# A nanobody against a PEGA domain from Massilia arenosa

The surface this nanobody covers is built mostly from loops, with a few strand residues alongside, and displays several prolines, a tryptophan and a tyrosine. It belongs to a PEGA domain-containing protein from Massilia arenosa. Every structure and binding outcome described here comes from computational prediction rather than measurement.

Target sequence: MSKGSGNAVAKSASKPVAKTGRVSLAVLPWGSVTVDGASKGVTPPLKTLNLAPGRHEIKITNPAYAPYTATVTVDEGKTVTVARNFAAPN

Starting nanobody: QVQLVESGGGLVQPGGSLRLSCAASRSIASFDVLGWYRQAPGKERESVASHYSDGSTYYADSVKGRFTISRDNAKNTVYLQMNSLKPEDTAVYYCTTYERRIRRASWGQGTQVTVSS

The two are predicted to dock like this:
Amino acid sequence: MSKGSGNAVAKSASKPVAKTGRVSLAVLPWGSVTVDGASKGVTPPLKTLNLAPGRHEIKITNPAYAPYTATVTVDEGKTVTVARNFAAPN
Amino acid sequence: QVQLVESGGGLVQPGGSLRLSCAASRSIASFDVLGWYRQAPGKERESVASHYSDGSTYYADSVKGRFTISRDNAKNTVYLQMNSLKPEDTAVYYCTTYERRIRRASWGQGTQVTVSS
């Protein structure tokens, strides 16, 4: 909204889009996802996260298994994958 | 907190079928994950099937094509249809639920399935 003179507060109109990168989630069988301490949802069906550029701590929990934590660096316009197969044998 | 009661287990011959039911004490419509796990004596607990909030499912490789998870929200019940049963399917089967909102998993007491010739 350029809007030199009008603060045209069109509440659902065009807004600036914050810079973000993407995290793609590949978790089996499923996991509850927390990013930097904030709950984001359960994957599936959650498949992607849009996060500000920089470092993020991603914690993935499933009560049947030990928690998984990864630190990722998110770059604007890029996608990084966080994958965890809790059911895979070791 | 939800209470889960499994039923439908029993003794069955190889090649047979069973349908497990898991009755929940309240609505299951808002649960993020509904699932079945099994544990055979001396073995680790294994995820068998999961049903997610978007209707998609997961199956362990050992049961794909033979087992089907489903839900009936009107009856607050989760099912596991088990076809073409094999002796290696012998285990205690547990119904589980997960609610992200309260970060709580719930488990039933389990129902025994024995596949024996």

Residues are numbered sequentially along each chain, without an antibody numbering scheme. Each mutant carries one replacement in the binder and is compared with the working design, the best found up to that point.

## 1. Y58W

For Y58W, the predicted call is better. In the binder's CDR2, Tyr58 rests against the target's Leu28 and Pro29. Tryptophan keeps Pro29 and trades Leu28 for Ala87, while the binder's framework Ser47 gains a hydrogen bond to the target's Tyr65. The broader ring may cover this nonpolar patch better, though the new bond could also contribute. Trp58 enters the working design.

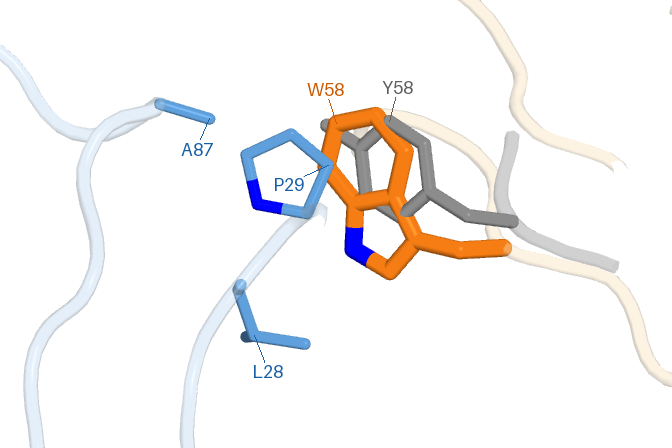
Y58W beside the target's Leu28, Pro29 and Ala87, with the old side chain gray, the new one orange and target residues blue. Only one of the repeated predictions is pictured each time, with dashes for its possible hydrogen bonds; some don't hold up in repeat predictions, and the text doesn't count them.

## 2. Y52L

The Y52L mutant is predicted to lose affinity for the target. Tyr52, also in CDR2, lies against the target's Pro29, Trp30 and Pro44 and hydrogen-bonds to the Pro29 backbone. With leucine, no reliable binding pose emerges. Leucine is hydrophobic but lacks a flat face, which probably matters among these target rings. Tyr52 stays.

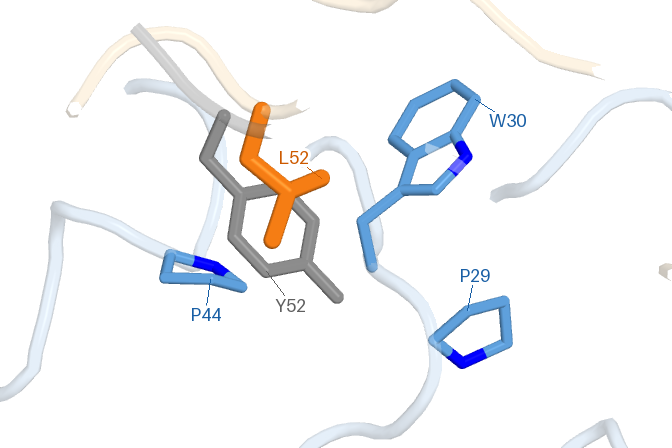
Y52L with the target's Pro29, Trp30 and Pro44.

## 3. Y98H

The Y98H form of the binder is expected to grip the target far less tightly. Tyr98 in CDR3 spans the target's Trp30, Val42 and Pro63, whereas the histidine mutant cannot be placed with confidence. A smaller, more polar ring plausibly covers these nonpolar residues poorly. The working design is unchanged.

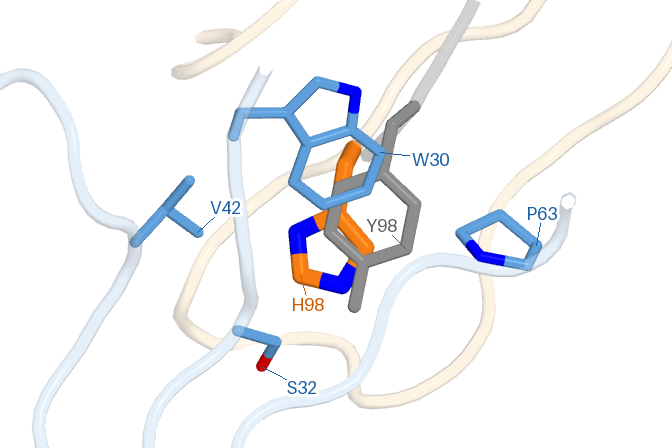
Y98H with the target's Trp30, Ser32, Val42 and Pro63.

## 4. V33T

The computed verdict on V33T is much worse. Val33 in CDR1 sits against the target's Trp30, and threonine leaves the pose uncertain. The two side chains have nearly the same shape, so the likely cost is a hydroxyl where a methyl met the tryptophan. Val33 is retained.

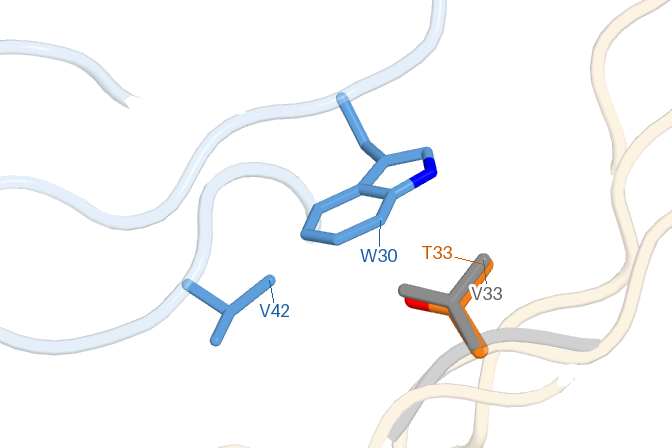
V33T laid onto the earlier design's pose, with the target's Trp30 and Val42.

## 5. Y52R

The Y52R mutant is expected to lose much of its affinity. Tyrosine's packing against the target's Pro29, Trp30 and Pro44, together with its backbone hydrogen bond, gives way to no dependable arrangement. Arginine is flexible and charged, and these target side chains offer no countercharge. The replacement is discarded.

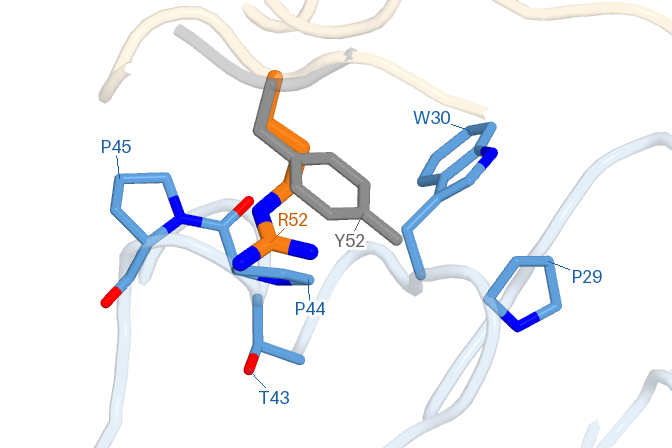
Y52R superimposed on the earlier design's pose, with the target's Pro29, Trp30, Thr43, Pro44 and Pro45.

## 6. Y52F

The Y52F form is predicted to hold the target more tightly. Phenylalanine keeps the contacts with the target's Trp30 and Pro44 but gives up both the packing and the hydrogen bond at Pro29. The ring therefore seems to be the useful part of tyrosine, and the bond may not repay the cost of taking the hydroxyl out of water. Phe52 joins Trp58 in the working design.

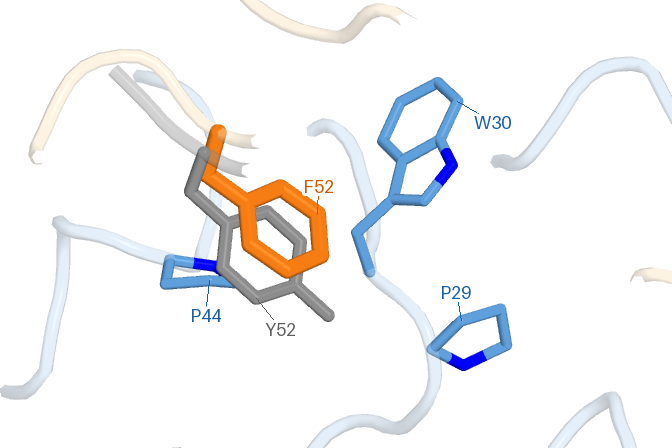
Y52F beside the target's Pro29, Trp30 and Pro44.

## 7. Y98E

For Y98E, the prediction is far worse. In the working design, Tyr98 lies against the target's Trp30, Ser32 and Val42 and hydrogen-bonds to Ser32. Glutamate yields no trustworthy pose. It could in principle accept a hydrogen bond, but it probably brings an unwelcome charge to a largely nonpolar site while removing the ring. Tyr98 stays.

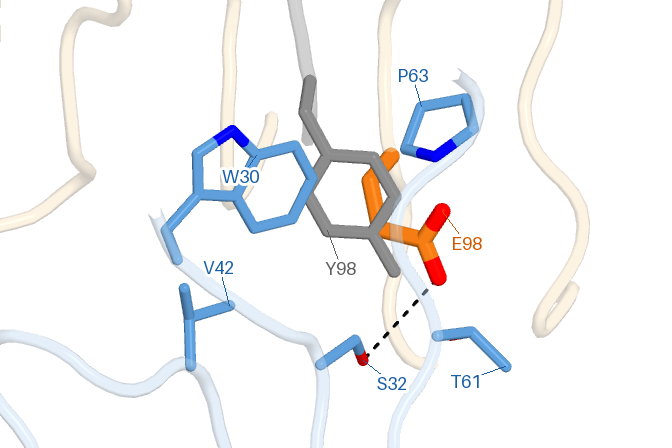
Y98E with the target's Trp30, Ser32, Val42, Thr61 and Pro63.

## 8. Y98S

The Y98S mutant is predicted to suffer a large loss of affinity, and its position on the target is unresolved. Serine retains a hydroxyl but is presumably too short to reach the target's Ser32 as tyrosine does, or to cover Trp30 and Val42. It is not carried forward.

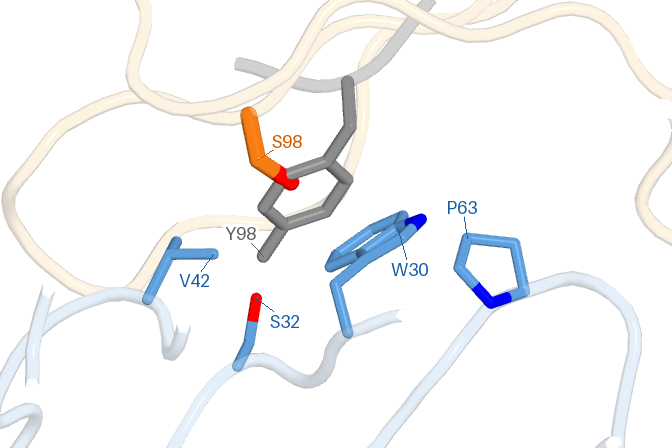
Y98S with the target's Trp30, Ser32, Val42 and Pro63.

## 9. Y98V

The Y98V form is modelled as gripping much more weakly, again without a convincing pose. Valine is nonpolar, like the target's Trp30 and Val42, but offers neither tyrosine's reach nor its bond to Ser32. Taken together, the replacements here suggest that the site needs a large ring, possibly with its hydroxyl as well. The working design keeps Tyr98.

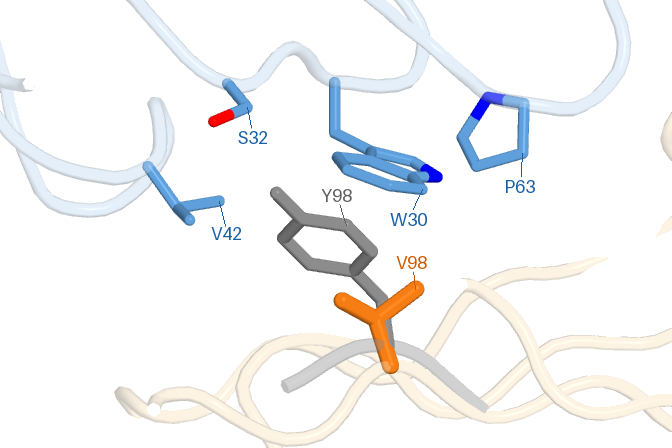
Y98V laid onto the earlier design's pose, with the target's Trp30, Ser32, Val42 and Pro63.

## 10. F52W

The predicted call on F52W is much worse. Phe52 fits against the target's Trp30 and Pro44, but the tryptophan mutant has no well-defined placement. Aromatic character alone is apparently insufficient, and the fused rings may be too bulky for this space. Phe52 remains.

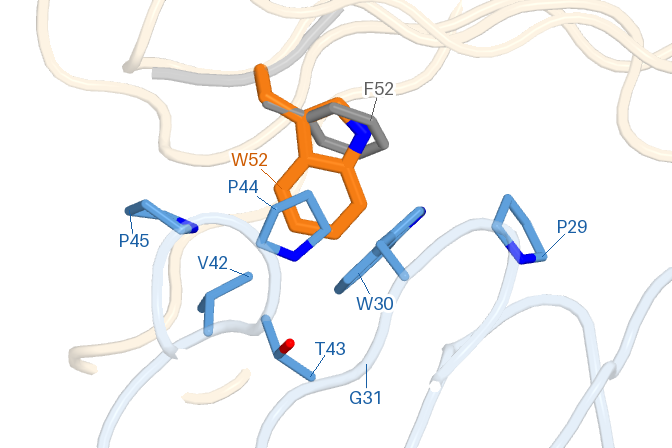
F52W superimposed on the earlier design's pose, with the target's Pro29, Trp30, Gly31, Val42, Thr43, Pro44 and Pro45.

## 11. R100G

The R100G mutant is predicted to gain affinity. Arg100 in CDR3 leans on the target's Val42, which glycine only grazes, so the contacts do not explain the gain. Removing a long, charged side chain may ease an awkward fit, or glycine may let the loop settle more comfortably. Gly100 is added to the working design.

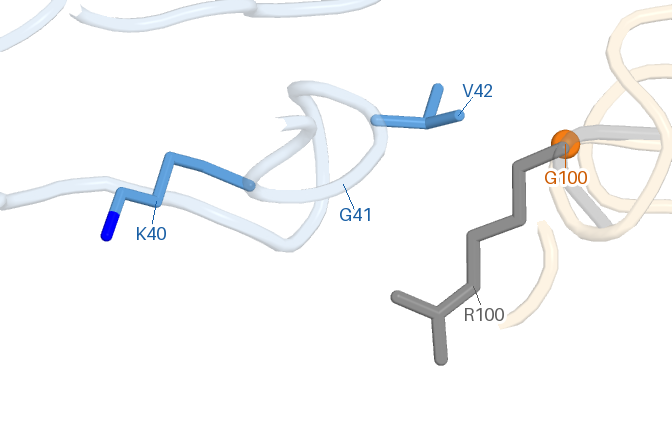
R100G with the target's Lys40, Gly41 and Val42.

## 12. D32R

The D32R form is expected to bind far less tightly. At this CDR1 position, both aspartate and arginine touch the target's Val42, leaving the loss unexplained by contacts. Reversed charge and added bulk are both possible causes. The binder keeps Asp32.

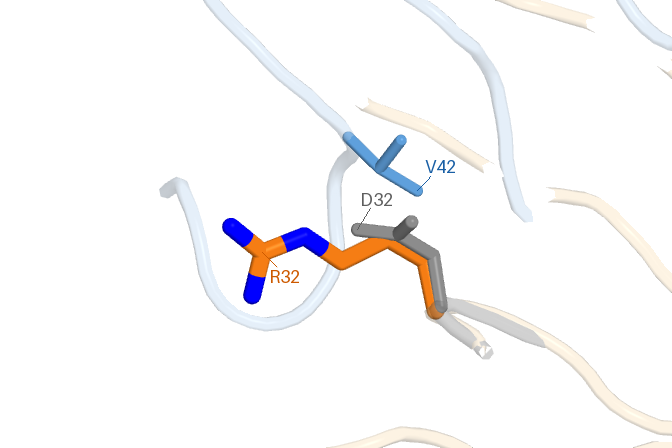
D32R beside the target's Val42.

## 13. S56I

For S56I, the computed result is far worse. Ser56 in CDR2 just brushes the target's Pro44, and isoleucine makes no consistent contact with the target. So small a change in contact hardly accounts for the outcome, although a branched, nonpolar side chain might disturb the loop. Ser56 is retained.

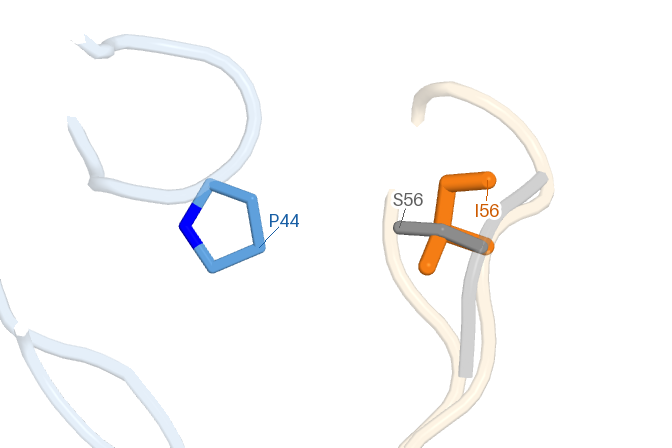
S56I with the target's Pro44.

## 14. A105V

The A105V mutant is predicted to lose affinity by a wide margin. Valine, like Ala105 in CDR3, meets the target's Pro63, but the binder's framework Trp107 loses its contact with the target's Ala64. The extra bulk may act as a wedge that holds the neighbouring surfaces apart. Ala105 stays.

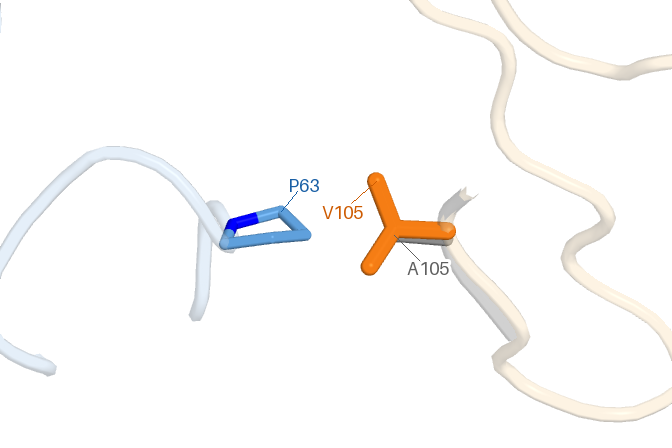
A105V beside the target's Pro63.

## 15. F52Y

The F52Y form is modelled as holding the target less tightly. Tyrosine restores the hydrogen bond to the backbone of the target's Pro29 and shares phenylalanine's contacts with Trp30 and Pro44. The preference for a plain ring thus persists with Gly100 present, a reminder that an added hydrogen bond need not help. Phe52 is kept.

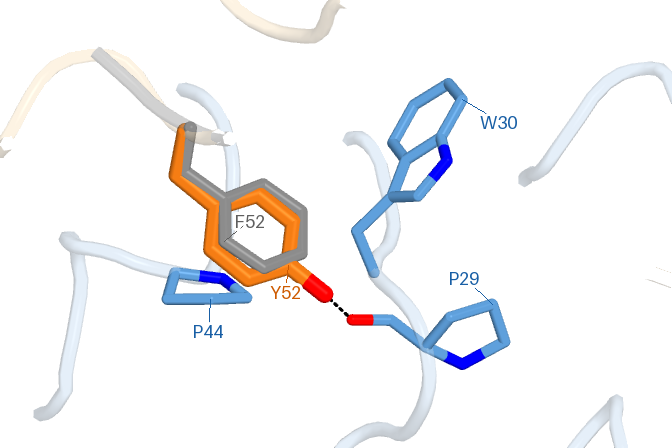
F52Y with the target's Pro29, Trp30 and Pro44.

## 16. W58Y

For W58Y, the predicted call is worse. Tyrosine keeps the target's Pro29 and returns from Ala87 to Leu28, and the bond between the binder's Ser47 and the target's Tyr65 disappears. This mirrors the first mutant and suggests that the larger ring and that bond go together. Trp58 remains.

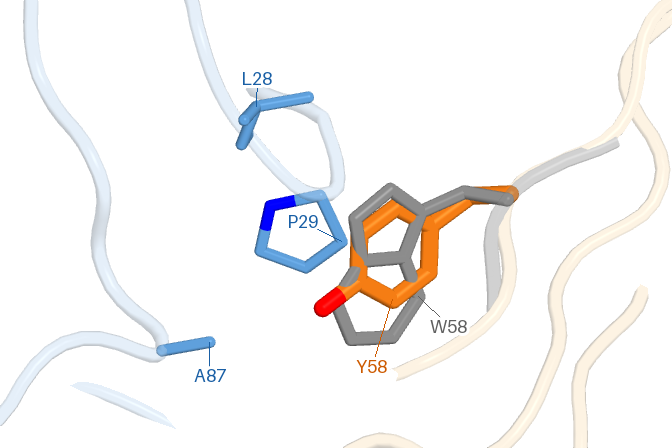
W58Y with the target's Leu28, Pro29 and Ala87.

## The final design and what the target favors

The best design combines Y58W, Y52F and R100G. It is predicted to bind far better than the starting nanobody, and its interface is modelled with confidence.

Final nanobody: QVQLVESGGGLVQPGGSLRLSCAASRSIASFDVLGWYRQAPGKERESVASHFSDGSTWYADSVKGRFTISRDNAKNTVYLQMNSLKPEDTAVYYCTTYEGRIRRASWGQGTQVTVSS

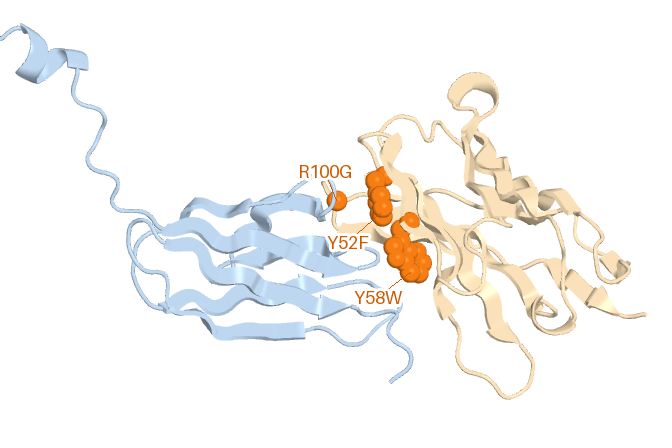
The final complex, with the target pale blue, the binder pale orange and the side chains that differ from the start shown as orange spheres.

The predictions favor a nonpolar enclosure of the target's Trp30, formed by the binder's Val33, Phe52 and Tyr98. Position 33 prefers valine to its polar counterpart, threonine. Position 52 does best with a plain phenyl ring, which also meets the target's Pro44. Position 98 favors tyrosine, which extends to the target's Val42 and Pro63 and hydrogen-bonds to Ser32. At position 58, tryptophan is preferred over the target's Pro29 and Ala87.

Around these positions, the predictions favor small side chains in the binder: serine at 56, glycine at 100 and alanine at 105, along with aspartate at 32. The binder's Tyr37, Ser47, Asp54 and Trp107 complete the interface, but their preferences are untested. The replacements to avoid, on this computed evidence, are smaller or charged residues at 98, leucine, arginine or tryptophan at 52, threonine at 33, arginine at 32, and branched bulk at 56 or 105.